# Substitutions in an antibody Fv against a response regulator domain-containing protein

The target was a response regulator domain-containing protein from Hyphomicrobiales.

Target sequence: MERPRINGASRTEISPDLSSRERECILWVARGKSSWDIGHILGISDNTVNFHIKNAMRKLEVSSRTVAAVKALNSGIIEL

Starting Fv, numbered sequentially along each chain: VH: EVQLVQSGAEVKKPGSSVKVSCKASGYTFTDYNMHWVRQAPGQSLEWIGYIIPENGNTDYNQKFKNRATLTVDNPTNTAYMELSSLRSEDTAFYYCVNLYLPNYYWGQGTLVTVSS VL: DIQLTQSPSTLSASVGDRVTITCRASESLRKSHKAGLTWFQQKPGKAPKLLMYAGDYPGSGVPSRFSGSGSGTEFTLTISSLQPDDFATYYCQQNDGGVWSFGQGTKVEVK

Backbone model:
């Protein structure tokens, strides 16, 4: 219930910890695939893909999937 | 690193059932679907179905829907495939398969032989 | 229900040949697509190995002589210069949101 705090260390570039599914979905967004495509690649529904993308966007503090993909690439969370 | 280790070969009589196990390691078991595929000797691949370990939901090839049962035991990272009312044409290698791109991880296969 | 038909069923080839294997989906275009199209290689006594996924992405460690192409209902796997390790059976697979269909296989054997 208490959230972790960074004790005494000021780290302005701490990368969010995306789940394996969130990383996979964002990687395919970065490769220009739609949620429909991603669902077929990963063998899950496009609603499930959208859920993971929205969670990744929330963790990355961005409001679009394109910006999420760019931020994840720049942070080293995913690699093409 | 990802490994799927299946139970050993089985010899069964027609009309009986078989239950094949698949123990997974090297990934978060509940995050990924487990598929089952069989291959009769010298024949093509045939999809049986999948199970979603998180909630136990399944989807089956219509051919197997009334005879195949897929289950999981999440604490032991183990998936199971049970096939009932066995016939000689069910003689095949049975594989568990995990889709974890850029790989498909296959178990080593379990030969089930159905003979009288 | 997507049915996949591979051609040819058997192919005799020599080392160095360019090899092309075709996978054709039964007509349902909305269910057959590049995103779900996978190729496997299988050698006797072994489980299949991922070769290509999403039509043209290589699996881990797959040599660059393997390539995939196609769209709609027709897809191809090409081996630009056949090597001795490439004599095997090849399967296409359509992944339709978790529902899998397999082609009947193409055996590539020594001429």
């Amino acid at each position: 219930m208490e959230r972790p705090r960074i004790n005494g260390a000021s780290r302005t570039e701490i990368s969010p910890d995306l789940s394996s599914r969130e990383r996979e979905c964002i990687l395919w967004v970065a490769r220009g695939k739609s949620s429909w495509d991603i669902g077929h690649i990963l063998g899950i529904s496009d609603n499930t893909v959208n859920f993971h993308i929205k969670n990744a966007m929330r963790k990355l503090e961005v409001s679009s999937r394109t910006v999420a993909a760019v931020k994840a690439l720049n942070s080293g969370i995913i690699e093409l | 690193e990802v490994q799927l280790v299946q139970s050993g070969a089985e010899v069964k009589k027609p009309g009986s059932s078989v239950k094949v196990s698949c123990k997974a390691s090297g990934y978060t078991f509940t995050d990924y679907n487990m598929h089952w595929v069989r291959q009769a000797p010298g024949q093509s691949l045939e999809w049986i179905g999948y199970i979603i370990p998180e909630n136990g939901n399944t989807d089956y090839n219509q051919k197997f829907k009334n005879r195949a049962t897929l289950t999981v035991d999440n604490p032991t990272n183990t998936a199971y495939m049970e096939l009932s009312s066995l016939r000689s044409e069910d003689t095949a290698f049975y594989y568990c398969v995990n889709l974890y791109l850029p790989n498909y991880y296959w178990g080593q296969g379990t030969l089930v032989t159905v003979s009288s | 229900d997507i049915q996949l038909t591979q051609s040819p069923s058997t192919l005799s080839a020599s080392v160095g040949d360019r090899v092309t294997i075709t996978c054709r989906a039964s007509e349902s275009l909305r269910k057959s697509h590049k995103a779900g199209l996978t190729w496997f290689q299988q050698k006797p006594g072994k489980a299949p190995k991922l070769l290509m996924y999403a039509g043209d992405y290589p699996g881990s460690g797959v040599p660059s002589r393997f390539s995939g192409s196609g769209s709609g209902t027709e897809f191809t796997l090409t081996i630009s210069s056949l090597q001795p390790d490439d004599f095997a059976t090849y399967y296409c697979q359509q992944n339709d949101g978790g529902v899998w269909s397999f082609g009947q296989g193409t055996k590539v054997e020594v001429k």

All structures and binding outcomes here were predicted by computation, and none was measured.

## Step 1: heavy-chain p.Tyr32Asp

Heavy-chain Tyr32, in CDR-H1, lay against target Ser20, Arg21 and Glu24 and hydrogen-bonded to Glu24. Substituting aspartate was predicted to worsen binding, so the starting design remained the baseline. The variant could not be placed reliably on the target. Aspartate probably gave up the ring's packing while bringing a negative charge near Glu24.

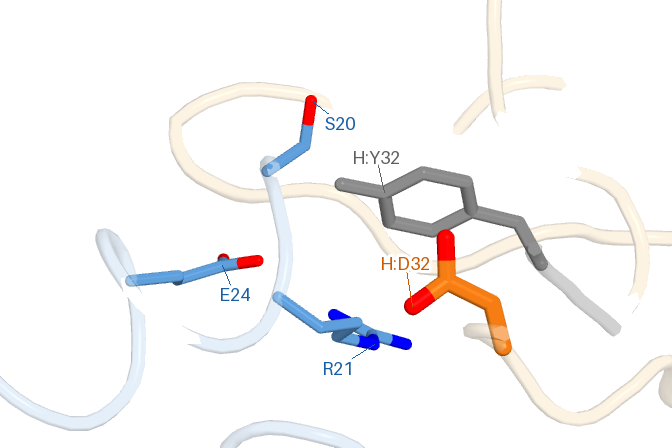
Heavy-chain p.Tyr32Asp with target Ser20, Arg21 and Glu24 (old side chain gray, new one orange, target residues blue). In every panel, a dashed line is a polar contact in that particular model; the discussion ignores those that don't recur across predictions.

## Step 2: light-chain p.Gly97Arg

Light-chain Gly97, in CDR-L3, only grazed target Gly39, His40, Gly43 and Ile44. Arginine came out far ahead in the prediction and entered the baseline. It rested against target Gly39, His40 and Ile44, suggesting that its long side chain covered surface that glycine had left bare. Elsewhere, light-chain His33 gained a hydrogen bond to target Asp37, while light-chain Ala54 lost its packing against target Ile41.

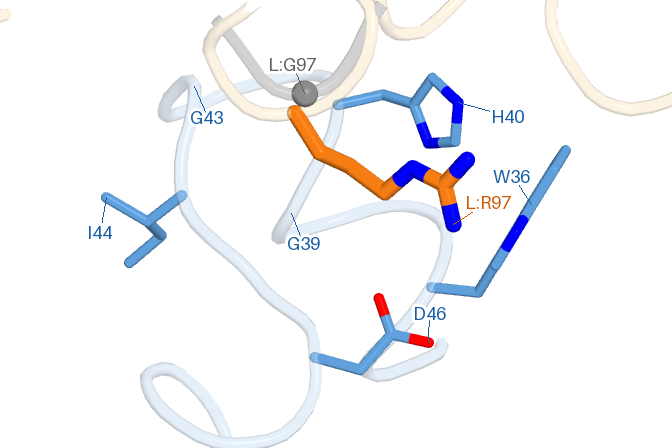
Light-chain p.Gly97Arg with target Gly39, His40, Gly43 and Ile44.

## Step 3: heavy-chain p.Leu99Phe

Heavy-chain Leu99, in CDR-H3, made a hydrophobic contact with target Leu42. The phenylalanine variant was predicted to bind far worse and was dropped. No dependable binding arrangement emerged. Both residues are hydrophobic, so the likely difficulty was fitting a larger, rigid ring.

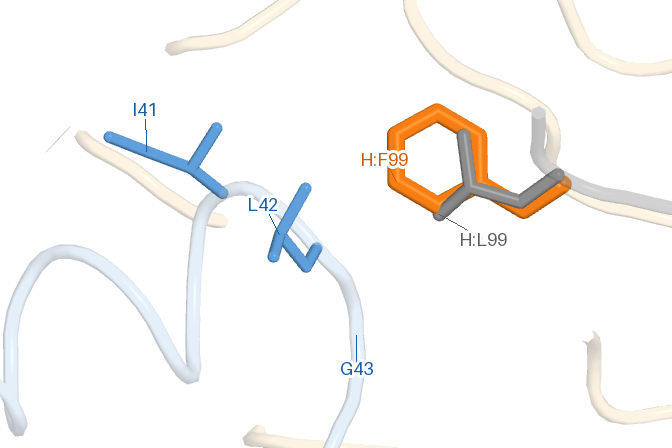
Heavy-chain p.Leu99Phe beside target Ile41, Leu42 and Gly43.

## Step 4: heavy-chain p.Asp31Glu and p.Asn33Arg; light-chain p.Arg30Lys and p.Asn95Glu

Heavy-chain Asp31 hydrogen-bonded through its backbone to target Arg21. The other contacts were faint: heavy-chain Asn33 with target Arg21, Gly43 and Ile44, light-chain Arg30 with target Trp36, and light-chain Asn95 with target His40 through Gly43.

The combination fell far behind in the prediction and was discarded. Its position on the target was uncertain. An arginine near target Arg21 may have caused repulsion, but no single substitution could be blamed.

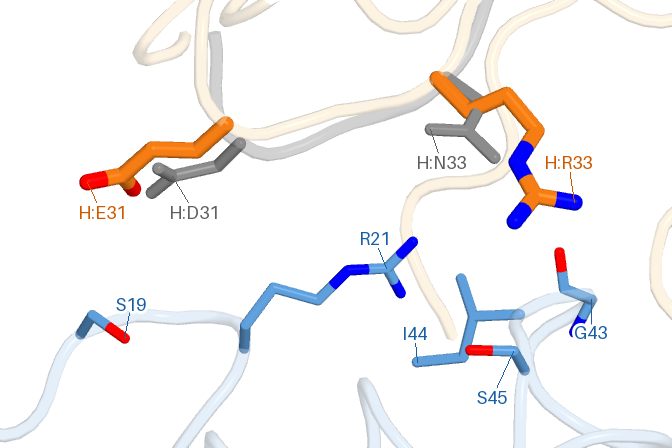
Heavy-chain p.Asn33Arg and p.Asp31Glu, overlaid on the earlier pose, near target Arg21, Gly43 and Ile44.

## Step 5: heavy-chain p.Pro102Met

Heavy-chain Pro102, in CDR-H3, had no consistent contact with the target. Methionine left predicted binding about the same, and the baseline kept proline.

The methionine reached target Trp28 and Ile41, and heavy-chain Tyr32 gained a hydrogen bond to the backbone of target Arg21. Heavy-chain Leu101 exchanged its contact with target Ile41 for packing and a backbone hydrogen bond with target Glu24. The gains may have been offset by that loss or by the removal of proline's rigidity.

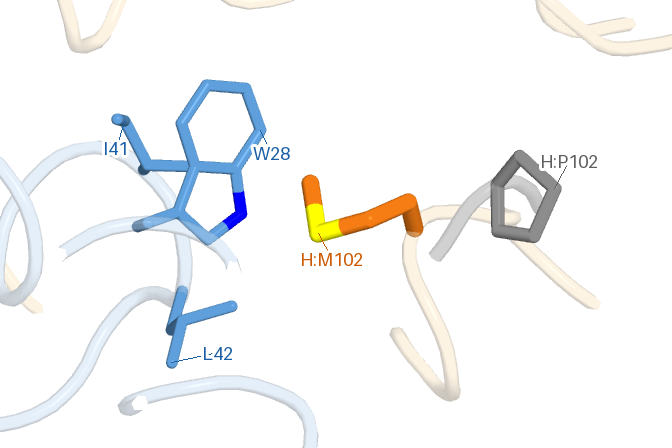
Heavy-chain p.Pro102Met with target Trp28, Ile41 and Leu42.

## Step 6: light-chain p.Arg30Ser, p.Ala35Leu, p.Arg97Gly and p.Gly98Ser

In the light chain, Arg30 brushed target Trp36, Ala35 met target Asp37 and Ile41, and Arg97 covered target Gly39, His40 and Ile44. Light-chain Gly98 shared a backbone-to-backbone hydrogen bond with target Gly43.

Together, the substitutions were expected to reduce affinity sharply, and none was kept. The model found no convincing complex. Undoing the favorable arginine of step 2 plausibly contributed, although the other changes may also have mattered.

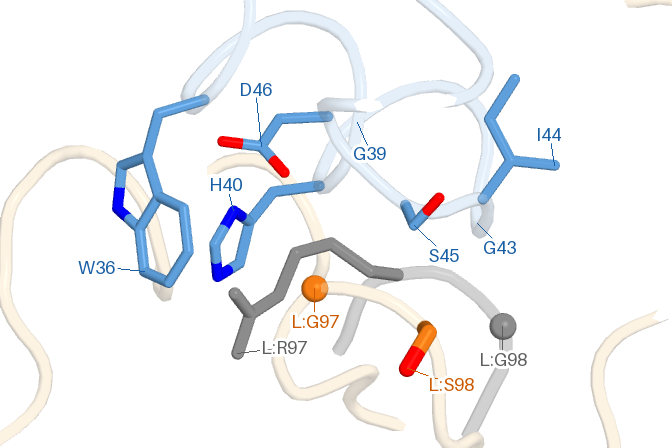
Light-chain p.Arg97Gly and p.Gly98Ser with target Gly39, His40, Gly43 and Ile44.

## Step 7: light-chain p.Ala35Met

Light-chain Ala35, in CDR-L1, sat against target Asp37 and Ile41. With methionine, the design was predicted to bind better and became the baseline. Methionine kept both contacts and added target Lys33. Its flexible, nonpolar side chain probably suited both Ile41 and the hydrocarbon portion of that lysine.

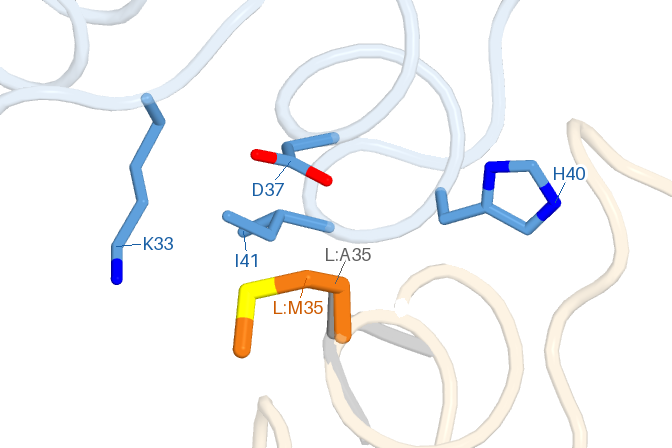
Light-chain p.Ala35Met among target Lys33, Asp37, His40 and Ile41.

## Step 8: heavy-chain p.Leu101Phe

Heavy-chain Leu101, in CDR-H3, leaned on target Ile41. Phenylalanine came out behind in the prediction, leaving the baseline unchanged. The ring touched target Trp28, Ile41 and Leu42, so the contacts alone did not explain the decline. It may have fitted that patch awkwardly with the surrounding loop sequence as it stood.

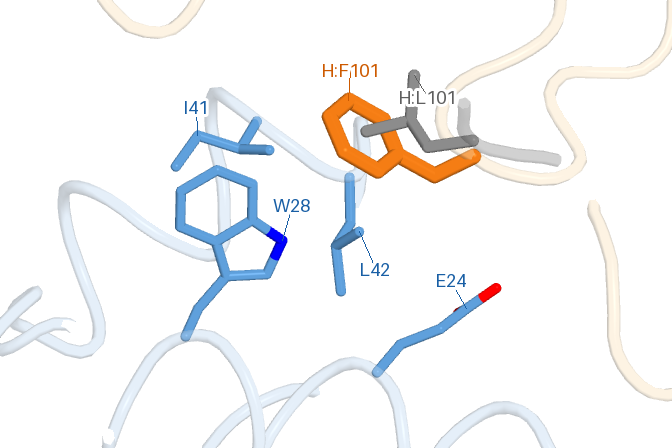
Heavy-chain p.Leu101Phe with target Glu24, Trp28, Ile41 and Leu42.

## Step 9: light-chain p.Lys34Ser

Light-chain Lys34, in CDR-L1, made no lasting contact with the target. Serine came out about level in the prediction and was not adopted. It did not engage the target either, suggesting that this side chain mattered little to the interface.

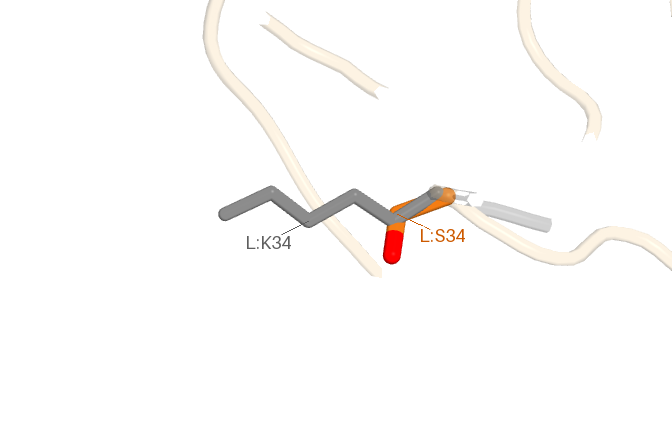
Light-chain p.Lys34Ser, with no target residue close enough to draw.

## Step 10: heavy-chain p.Leu99Ile; light-chain p.Met35Leu, p.Gly55Val and p.Arg97Gly

Heavy-chain Leu99 touched target Leu42. In the light chain, Met35 met target Lys33, Asp37 and Ile41, Gly55 had no regular target partner, and Arg97 lay along target Trp36, Gly39, His40 and Ile44.

This variant was predicted to bind far worse, and the baseline stood. Its binding geometry remained unresolved. Removing two earlier gains, Met35 and Arg97, was a likely cause, though the individual effects could not be separated.

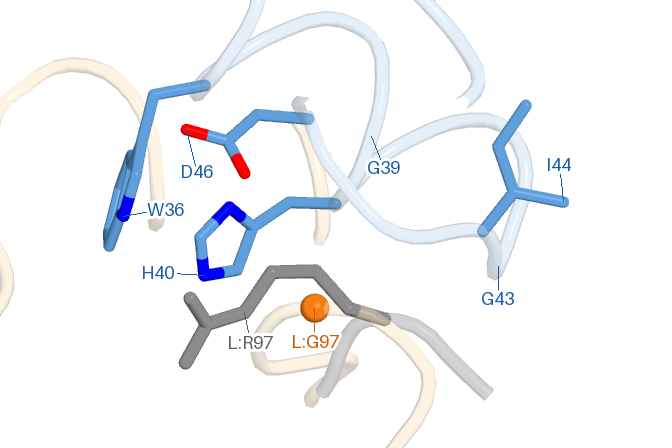
Light-chain p.Arg97Gly with target Trp36, Gly39, His40 and Ile44.

## Step 11: light-chain p.Tyr57Lys

Light-chain Tyr57, in CDR-L2, rested on target Trp28. Lysine was expected to reduce affinity greatly and was rejected. No trustworthy complex was obtained. The substitution probably sacrificed packing between aromatic rings while placing a positive charge near target Arg31 and Lys33.

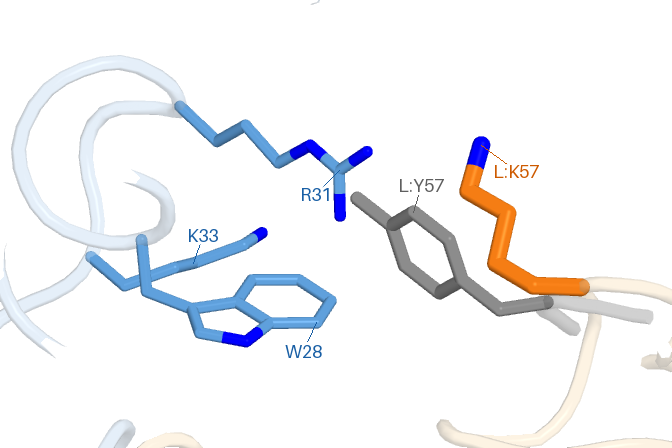
Light-chain p.Tyr57Lys, overlaid on the earlier pose, near target Trp28, Arg31 and Lys33.

## Step 12: light-chain p.Gly36Leu

Light-chain Gly36, in CDR-L1, only skimmed target His40. Leucine put the design far behind in the prediction, so glycine stayed.

The leucine found no stable target contact, although light-chain Ala54 gained packing with target Trp28 and Ile41, and light-chain Tyr57 with target Arg31. These contacts did not explain the loss. The loop may have depended on glycine's small size or backbone freedom.

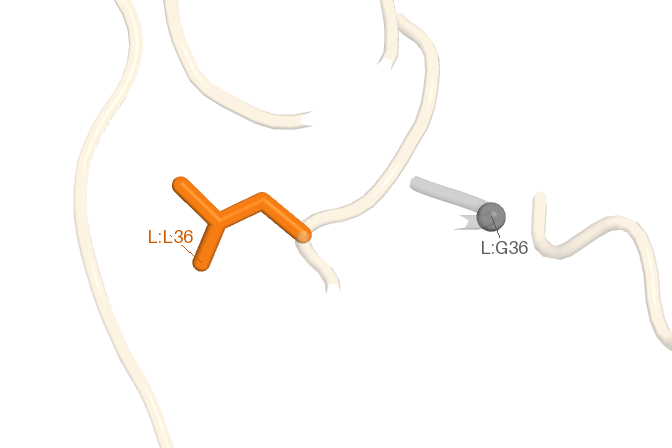
Light-chain p.Gly36Leu, with the old binder overlaid on the new pose and no target residue close enough to draw.

## Step 13: heavy-chain p.Leu101Ile

Heavy-chain Leu101, still against target Ile41, was exchanged for its isomer. Predicted binding became far worse, and the substitution was set aside. Isoleucine touched target Ile41 and Leu42, which offered no obvious explanation. Its branching next to the backbone may have strained the loop. As with phenylalanine, hydrophobicity alone appeared insufficient.

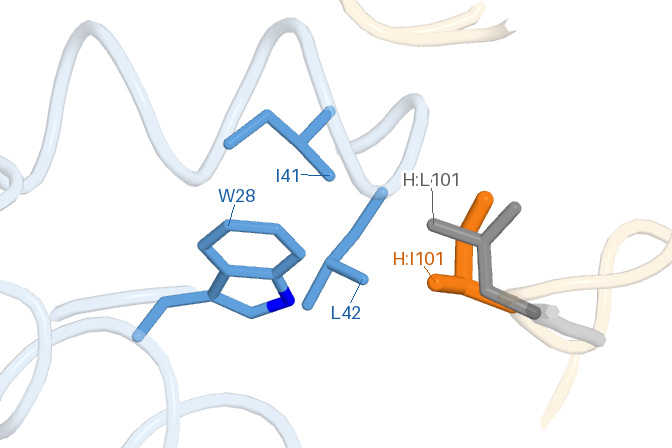
Heavy-chain p.Leu101Ile beside target Trp28, Ile41 and Leu42.

## Step 14: light-chain p.Ala54Trp

Light-chain Ala54, in CDR-L2, made only marginal contact with target Ile41. The tryptophan variant was predicted to bind far worse and was not retained. The model could not settle on a bound position. There was probably too little room for an indole ring in place of a methyl group.

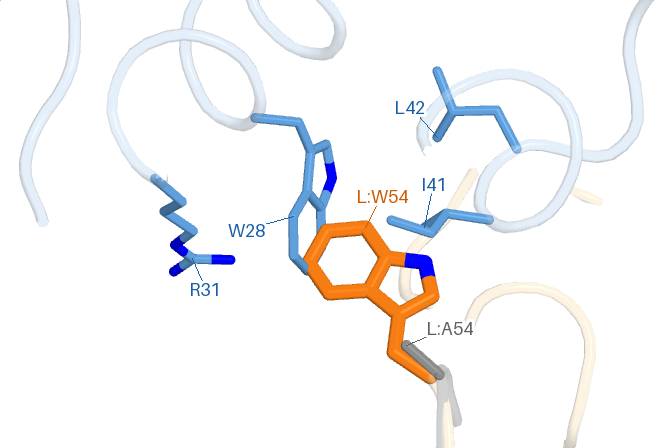
Light-chain p.Ala54Trp, overlaid on the earlier pose, near target Trp28, Arg31, Ile41 and Leu42.

## Step 15: heavy-chain p.Tyr32Gln

Heavy-chain Tyr32 still lay across target Ser20, Arg21 and Glu24, hydrogen-bonding to Glu24. Glutamine came out far behind in the prediction, and the baseline kept tyrosine.

Glutamine hydrogen-bonded to target Ser20 and Glu24 but lacked the ring's packing. Heavy-chain Asp31 gained a hydrogen bond to target Ser20, and heavy-chain Tyr100 a contact with target Glu24. Together with step 1, this suggested that polar groups could not replace the aromatic surface.

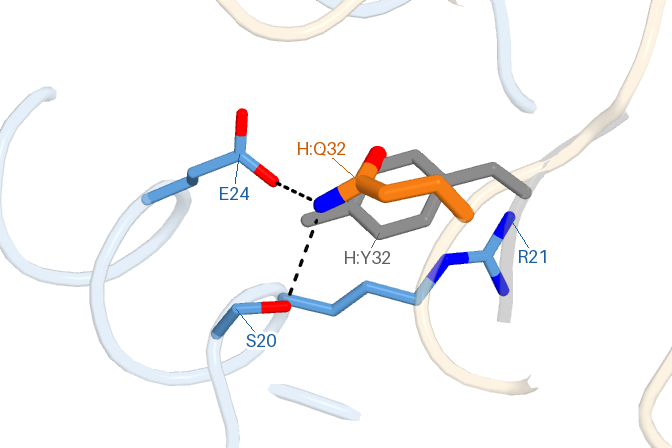
Heavy-chain p.Tyr32Gln with target Ser20, Arg21 and Glu24.

## Step 16: heavy-chain p.Glu54Lys, p.Leu101Phe, p.Pro102Met and p.Asn103Thr

Of these heavy-chain residues, only Leu101 consistently touched the target, at Ile41. The combination was expected to enhance affinity and became the baseline.

Heavy-chain Phe101 lay against target Ser20, Arg23 and Glu24, with its backbone hydrogen-bonded to Glu24. Heavy-chain Met102 covered target Trp28 and Ile41, and heavy-chain Tyr100 gained a hydrogen bond to target Ser20. Heavy-chain Lys54 and Thr103 made no persistent target contact.

Alone, phenylalanine had been unfavorable, and methionine had been neutral on an earlier baseline. Replacing proline may have let the loop rearrange, with methionine taking the hydrophobic patch and the ring moving elsewhere. The gain nevertheless could be credited only to the whole set.

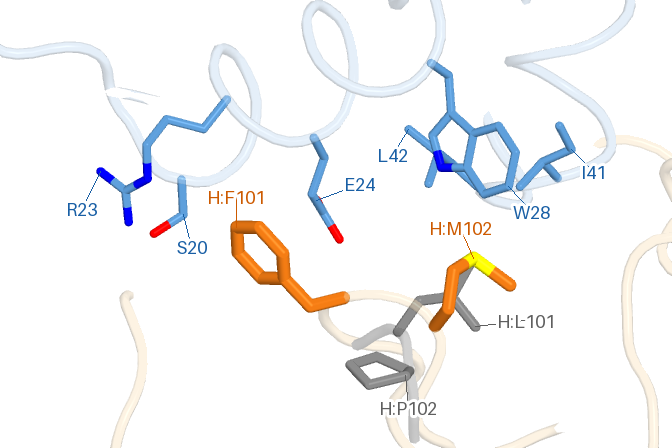
Heavy-chain p.Leu101Phe and p.Pro102Met with target Ser20, Arg23, Glu24, Trp28 and Ile41.

## The final design and what the target favored

The best design overall came from step 16: VH: EVQLVQSGAEVKKPGSSVKVSCKASGYTFTDYNMHWVRQAPGQSLEWIGYIIPKNGNTDYNQKFKNRATLTVDNPTNTAYMELSSLRSEDTAFYYCVNLYFMTYYWGQGTLVTVSS VL: DIQLTQSPSTLSASVGDRVTITCRASESLRKSHKMGLTWFQQKPGKAPKLLMYAGDYPGSGVPSRFSGSGSGTEFTLTISSLQPDDFATYYCQQNDRGVWSFGQGTKVEVK

It carried light-chain p.Ala35Met and p.Gly97Arg, plus heavy-chain p.Glu54Lys, p.Leu101Phe, p.Pro102Met and p.Asn103Thr. It was predicted to bind far better than the start, with moderate confidence in the modelled interface.

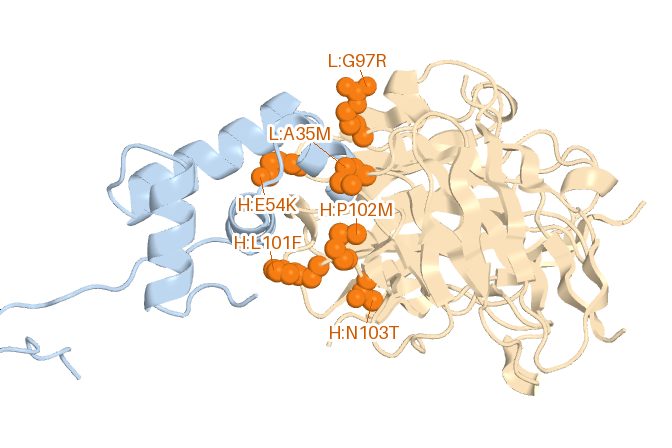
The final complex, with the target pale blue, the binder pale orange and side chains differing from the start as orange spheres.

Along target Ser20 to Glu24, the predictions favored aromatic packing supported by hydrogen bonds, from heavy-chain Tyr32 and, only with its companion substitutions, heavy-chain Phe101. Target Trp28, Ile41 and Leu42 suited aromatic or flexible nonpolar partners: light-chain Met35, Tyr53 and Tyr57, and heavy-chain Leu99 and Met102. Around target Gly39 to Ile44, the predictions favored the long side chain of light-chain Arg97, beside the backbone hydrogen bond from light-chain Gly98.

They disfavored replacing heavy-chain Tyr32 or light-chain Tyr57 with nonaromatic polar residues, and placing isoleucine at heavy-chain position 101. They also argued against added bulk at heavy-chain Leu99, light-chain Gly36 and light-chain Ala54.